The target, a predicted methyltransferase: MAKNFFSKVYDLVARIPRGKVTTYGQIAFMLGEPRSARIVGWAMRKAPSHLPCHRVVKKSGELSPDYVFGSSDIQRALLKSEGIIFKKDGHIDMKKYLWDGR

The starting design, a 91-residue minibinder: DEELEELEKLFKSMDKIEERVYEEAKKYSGLRKLMRQTDRKFSRYASKIEEGNYNDEEIAREIEKAEKVVKREIRKARRSGKRVPKGEENR

In silico complex, binder last:
Amino acid sequence: MAKNFFSKVYDLVARIPRGKVTTYGQIAFMLGEPRSARIVGWAMRKAPSHLPCHRVVKKSGELSPDYVFGSSDIQRALLKSEGIIFKKDGHIDMKKYLWDGR
Amino acid sequence: DEELEELEKLFKSMDKIEERVYEEAKKYSGLRKLMRQTDRKFSRYASKIEEGNYNDEEIAREIEKAEKVVKREIRKARRSGKRVPKGEENR
């Protein structure tokens, strides 16, 4: 059921540690539904505002589009405040900062 | 799950439409209203889906209608020749 899946997304997002990131696809994979990354994205657009949704990025380490979070500049500032250092191209070094669910 | 696979298809369609209007609104400021309207509409569909209060075929038809509106408005903006105001990039 979609409602149940949205809840699971929110619970998982709440667990992403400060200074780490994950991806929409990784969340879908960890929830046992690897083909549902787009559902994850839309669930997060409805998420409670206190959840750390800014810690979810694209697979490449690229930030979410402006219309998802209002501004990628805001997402960048939040991640920088948590200690994430961005590469020259503006992407996150996913080898360094990707959270594996532990 | 078959239900999640069908929902993924609906969400994929909405993502494609939003991406298209977002990219065109960078070029044509007259499309910013369309971008906001599309976001509000698709957010309502996502809410109906989350609550379980939806019909797949009805939402698919609504997404198709939205795509037609988006295509028409983009074509109209291109014909007017009005490009992104210089202020969008350096305001």

The site was mostly helical, with the target's hydrophobic F6, I39 and W42 lying among its basic R38, R45 and K46. Binder helix 1 ran from target M1 and E33 across I39 and W42 to Y67, while helix 2 met target F6, W42, R45 and K46. All structures were computed, and every outcome reflects a prediction model's interface score rather than a measurement.

## Trial 1: positions 3 and 43

Mutating the binder from E to M at position 3 and S to A at position 43 left the score about level. The methionine lay against target M1 as the glutamate had, and position 43 only grazed the target either way. The starting design remained the baseline.

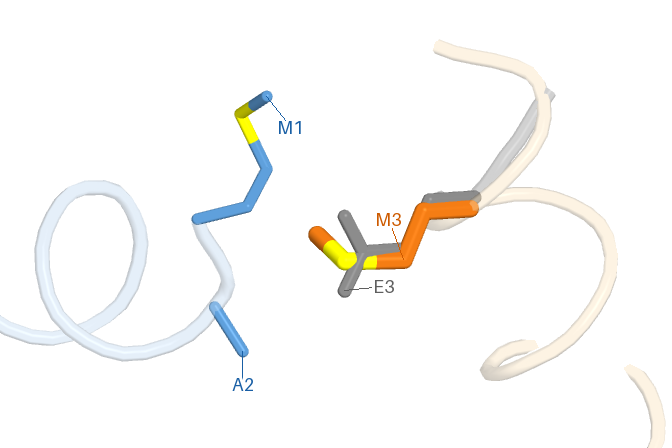
E to M at position 3 near target M1 and A2, with the old side chain gray, the new one orange and target residues blue. Here and below, any dashes link polar atoms that lie close in one sampled model; some don't hold up in repeat predictions, and the text doesn't count them.

## Trial 2: positions 11 and 22

F to V at position 11 with Y to L at position 22 was inferior by the score. Binder F11 had covered target I39 and W42, and binder Y22 had met target D66 and Y67. Losing two rings plausibly cost packing surface, but the variant could not be placed reliably, and neither mutation was tested alone.

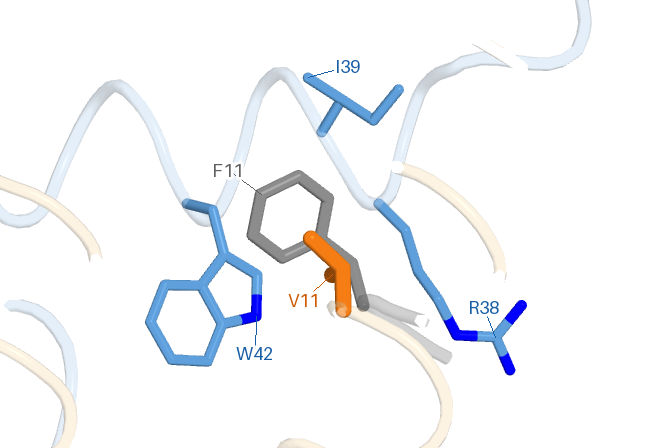
F to V at position 11, with target R38, I39 and W42.

## Trial 3: position 4

L to D at position 4 scored as far inferior. The leucine had rested against target E33 and I39. No dependable pose emerged, but a carboxylate there would probably be repelled by the first and poorly solvated beside the second.

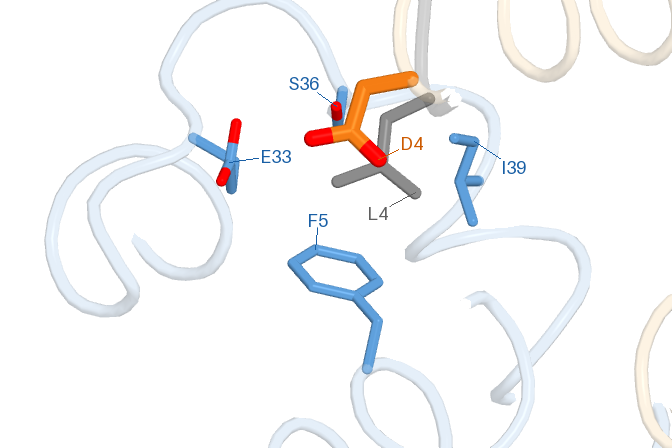
L to D at position 4, overlaid on the baseline pose, with target F5, E33, S36 and I39.

## Trial 4: position 50

E to I at position 50 was far superior by the score and became the baseline. The glutamate had touched target F6, whereas isoleucine packed against both F6 and K46. A branched hydrocarbon likely suited the aromatic ring and the lysine's aliphatic stem better. Elsewhere, binder E3 and L4 picked up target A2, while binder E8 lost its hydrogen bond to the backbone of target I39.

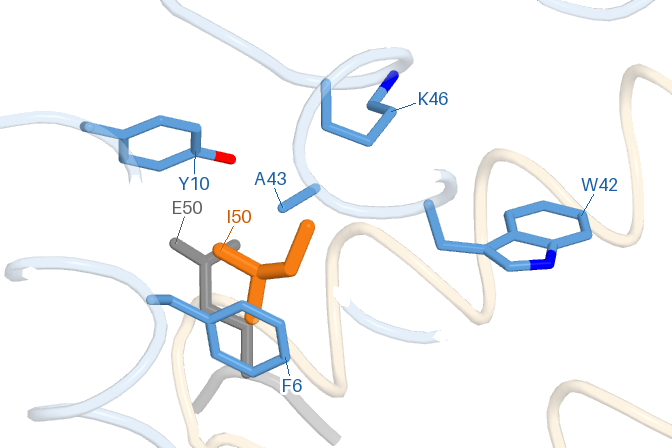
E to I at position 50, with target F6, Y10, W42, A43 and K46.

## Trial 5: positions 1 and 3

D to I at position 1 and E to I at position 3 made no appreciable difference to the score and were not kept. Position 1 still only brushed target E33. Position 3 lost its hydrogen bond to the backbone of target A2, which suggested that this bond mattered little.

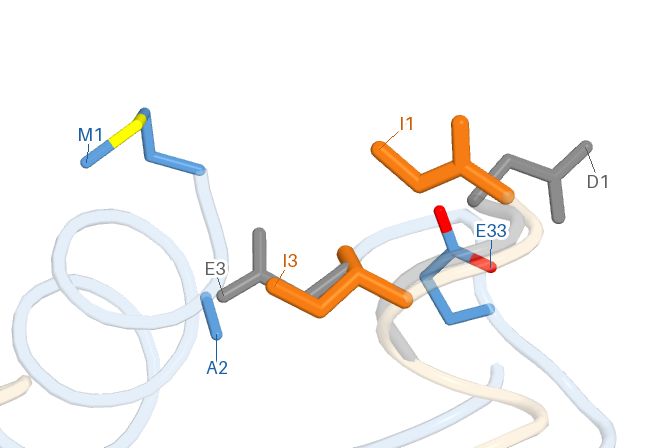
D to I at position 1 and E to I at position 3, with target M1, A2 and E33.

## Trial 6: position 8

With E to L at position 8, the design was far inferior by the score. The glutamate had formed a salt bridge with target R38, while leucine lay against target R35, S36 and I39. Binder L4 also lost target A2 and I39. The new packing apparently could not replace the charge pair.

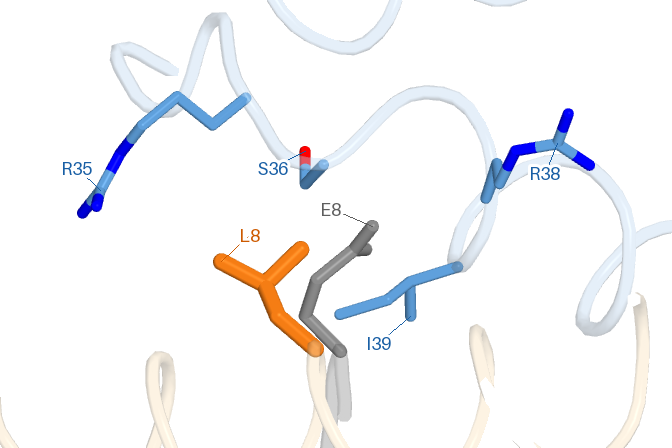
E to L at position 8, with target R35, S36, R38 and I39.

## Trial 7: position 11

F to Y at position 11 proved far inferior by the score. Both rings contacted target R38, I39 and W42, so the local contacts did not explain the drop. Burying a hydroxyl may have been costly, or may have shifted the helix, since binder L7 lost target F6.

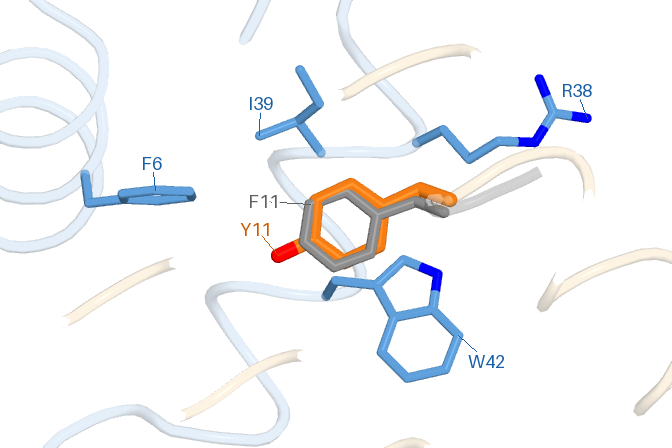
F to Y at position 11, with target F6, R38, I39 and W42.

## Trial 8: positions 1 and 43

D to S at position 1 together with S to N at position 43 was superior by the score, and both entered the baseline. Position 1 stayed at the fringe of target E33. The asparagine skimmed target W42, R45 and K46, where serine had skimmed only K46. Such faint contacts did not account for the gain.

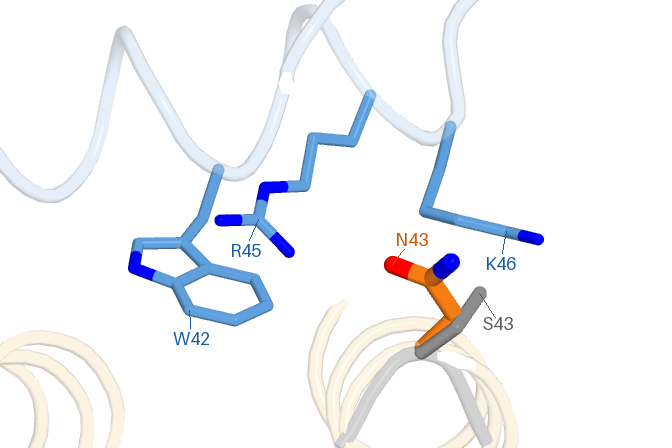
S to N at position 43, with target W42, R45 and K46.

## Trial 9: position 5

E to R at position 5 scored on a par with the baseline, which was retained. The glutamate had no consistent partner, and arginine reached target R35. The added packing may have been offset by bringing two positive charges together.

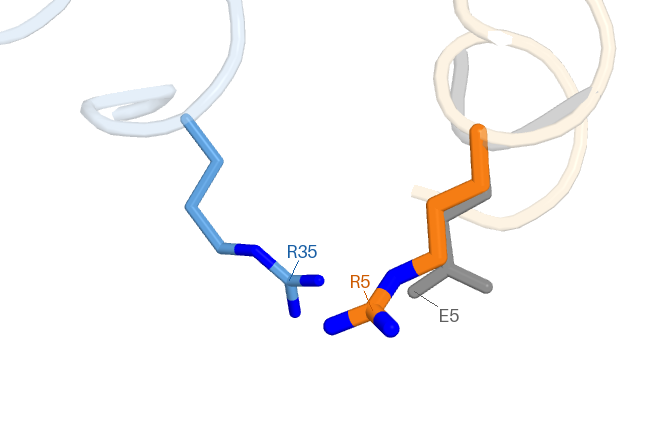
E to R at position 5, with target R35.

## Trial 10: position 11

By the score, F to H at position 11 was far inferior. The model found no trustworthy placement. Histidine, smaller and more polar, was presumably a poor substitute for the phenyl ring against target R38, I39 and W42.

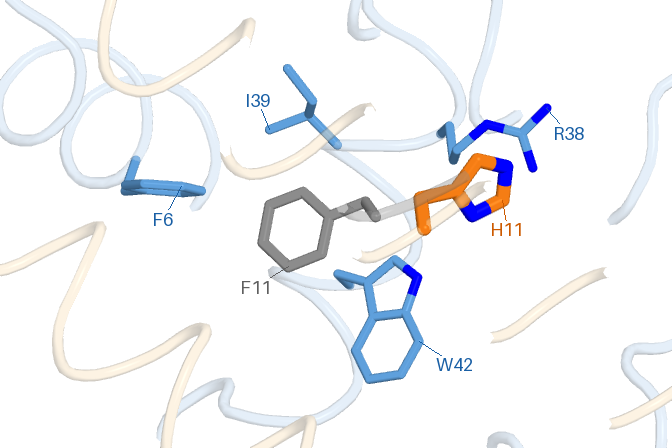
F to H at position 11, overlaid on the baseline pose, with target F6, R38, I39 and W42.

## Trial 11: positions 11 and 79

Pairing F to L at position 11 with R to K at position 79 gave an inferior score. Leucine kept the contacts with target R38, I39 and W42, though perhaps filling the space less well. Position 79, on helix 3, had no stable target contact before or after, making leucine the likelier, though unproven, cause.

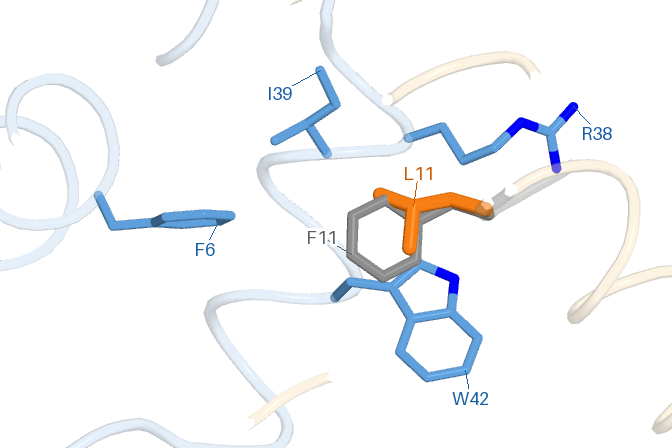
F to L at position 11, with target F6, R38, I39 and W42.

## Trial 12: positions 7, 12, 33 and 50

The combination of L to I at position 7, K to E at positions 12 and 33, and I to E at position 50 was inferior by the score. Position 7 moved from target F6 to I39, position 12 shed its like-charge encounter with target R38, and position 33 stayed off the interface. Binder E50 formed a salt bridge with target K46, yet it reversed the mutation from trial 4, which probably outweighed any benefit.

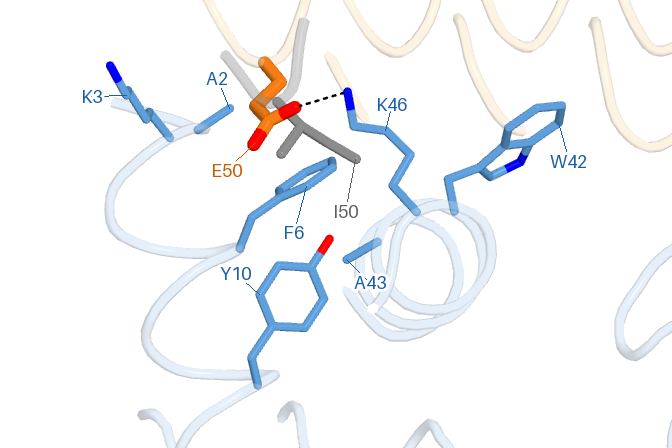
I to E at position 50, with target A2, K3, F6, Y10, W42, A43 and K46.

## Trial 13: positions 7, 11, 18 and 51

L to P at position 7, F to L at position 11, and E to R at positions 18 and 51 together scored as far inferior. The binding mode was too uncertain to interpret. Proline could have disrupted helix 1, and binder R18 replaced the acid that had paired with target R45, but the effects could not be separated.

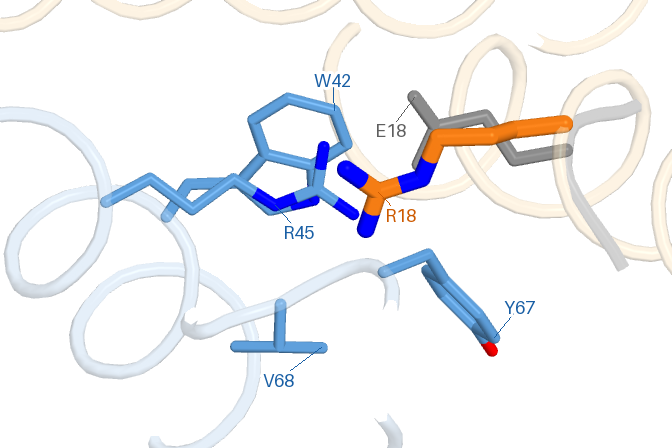
E to R at position 18, overlaid on the baseline pose, with target W42, R45, Y67 and V68.

## Trial 14: positions 47 and 51

S to Y at position 47 with E to A at position 51 was inferior by the score. Tyrosine leaned on target K46 without the hydrogen bond that serine had made, while position 51 hardly reached target K3 in either form. The lost bond was a plausible cause.

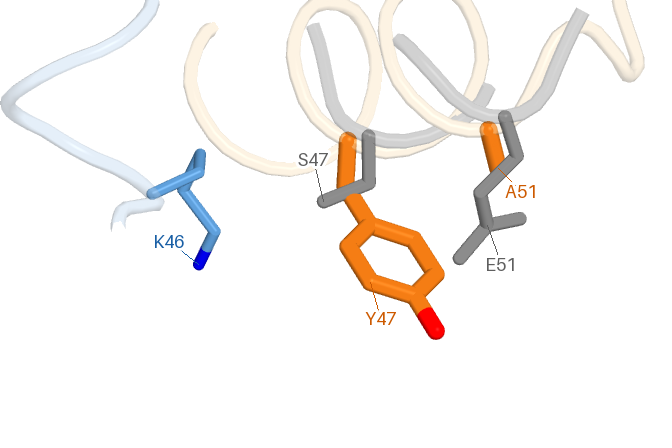
S to Y at position 47 and E to A at position 51, with target K46.

## Trial 15: positions 8 and 12

A variant with E to K at position 8 and K to G at position 12 was far inferior by the score. Binder K8 lay against target S36 and I39, and the salt bridge to target R38 was gone, echoing trial 6. Binder F11 also lost that arginine. The glycine scarcely reached it and may have loosened the helix.

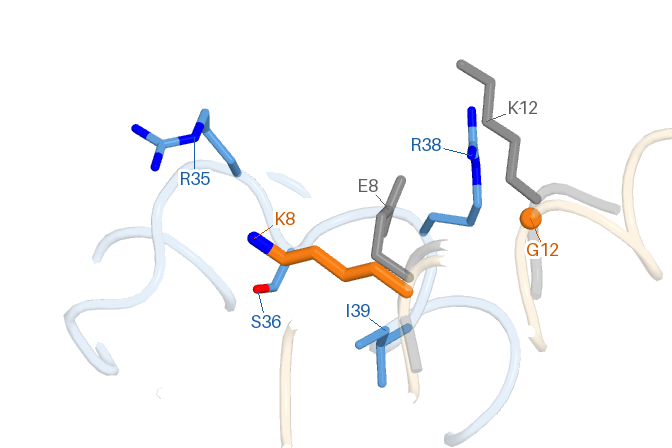
E to K at position 8 and K to G at position 12, with target R35, S36, R38 and I39.

## Trial 16: positions 5, 7, 8 and 39

E to R at position 5, L to I at position 7, E to D at position 8 and D to V at position 39 were jointly superior by the score, and all joined the baseline. Binder R5 gained hydrogen bonds to target S36 and the backbone of target R35. Binder I7 switched from target F6 to I39, and the shorter acid at position 8 preserved the bridge to target R38.

Position 39 traded a salt bridge with target R45 for packing against target Y67, which binder E18 and M35 now also touched. Better coverage of that ring may have helped, but no single mutation could be credited, and the arginine alone had been neutral in trial 9.

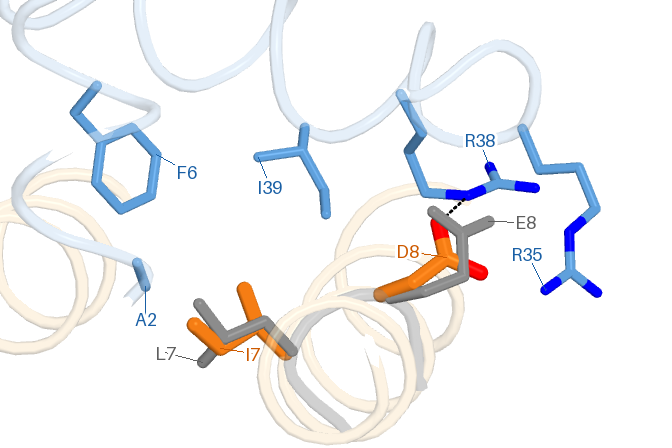
E to D at position 8 and L to I at position 7, with target A2, F6, R35, R38 and I39.

## Trial 17: positions 4 and 49

L to V at position 4 plus I to V at position 49 produced an inferior score. Binder L4 had spanned target A2, F5, E33 and I39, and valine reached only the last two. Position 49 remained marginal to target F6, so the shorter reach at position 4 seemed the better explanation.

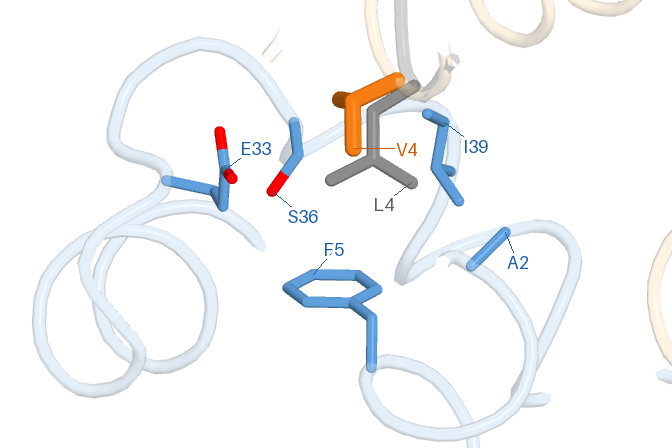
L to V at position 4, with target A2, F5, E33, S36 and I39.

## Trial 18: positions 1, 11, 15 and 51

S to H at position 1, F to I at position 11, D to W at position 15 and E to Y at position 51 made a design far inferior by the score. Tryptophan gave up the aspartate's salt bridge to target R38 and hydrogen bond to target W42, while isoleucine kept the phenylalanine's partners without its ring. Binder H1 lost a backbone hydrogen bond to target E33, and binder Y51 shifted from target K3 to Y10 and K46. The central mutations at 11 and 15 were the main suspects, though neither was isolated.

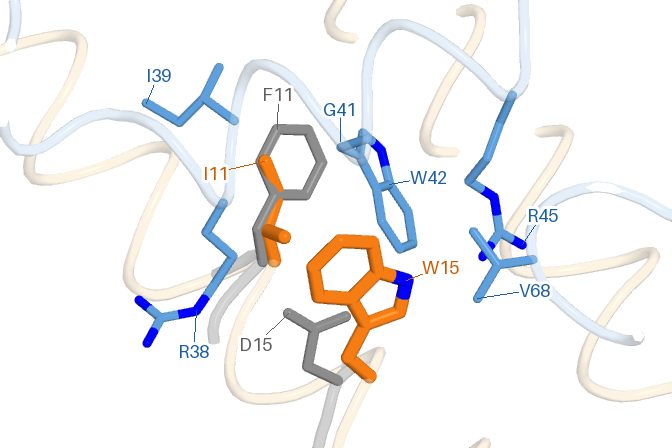
D to W at position 15 and F to I at position 11, with target R38, I39, G41, W42, R45 and V68.

## Trial 19: position 1

S to Y at position 1 was inferior by the score. Serine had made a backbone hydrogen bond to target E33, whereas tyrosine merely brushed target M1 and E33. The bulky ring may have displaced the binder's terminus.

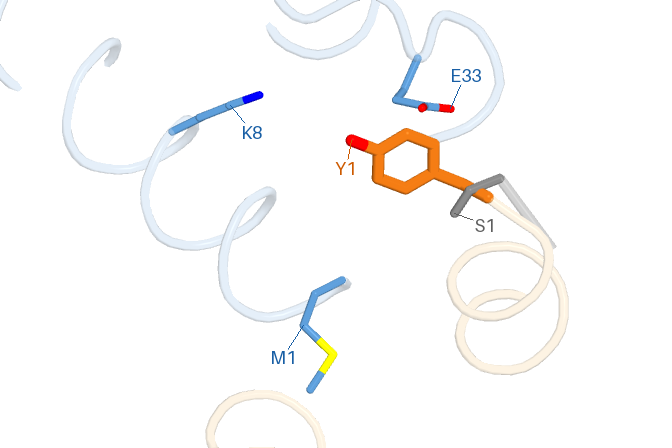
S to Y at position 1, with target M1, K8 and E33.

## The resulting design

The best design came from trial 16, carried the mutations of trials 4 and 8 as well, and was far superior to the start by the score, with a confidently predicted interface: SEELREIDKLFKSMDKIEERVYEEAKKYSGLRKLMRQTVRKFNRYASKIIEGNYNDEEIAREIEKAEKVVKREIRKARRSGKRVPKGEENR

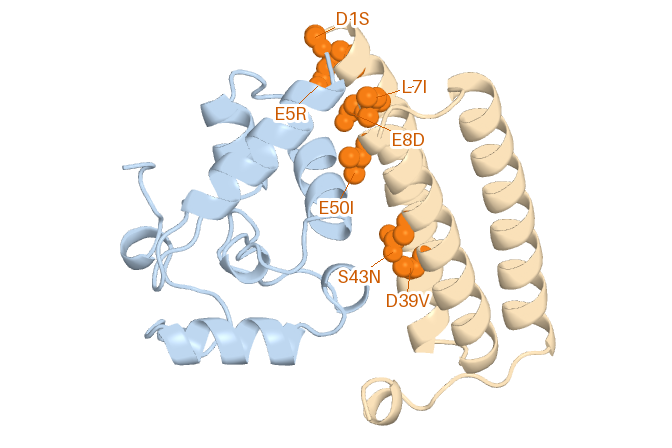
The final complex, with the target pale blue, the binder pale orange and side chains that differ from the start as orange spheres.

The predictions favored a binder with three hydrophobic anchors: leucine at position 4 reaching target F5 and I39, phenylalanine at 11 against target I39 and W42, and isoleucine at 50 against target F6 and K46. Beside these, they favored an acid at position 8 paired with target R38.

With less certainty, since the evidence came from combined mutations, they favored acids at 15 and 18 facing target R38 and R45, serine at 47 bonded to target K46, and tyrosine at 22 and valine at 39 against target Y67. Position 3 was tolerant. The changes to avoid, by these predictions, were a charged or shorter side chain at 4, loss of the acid at 8, glutamate at 50, tyrosine at 1, and any tested replacement of the phenylalanine at 11, even tyrosine.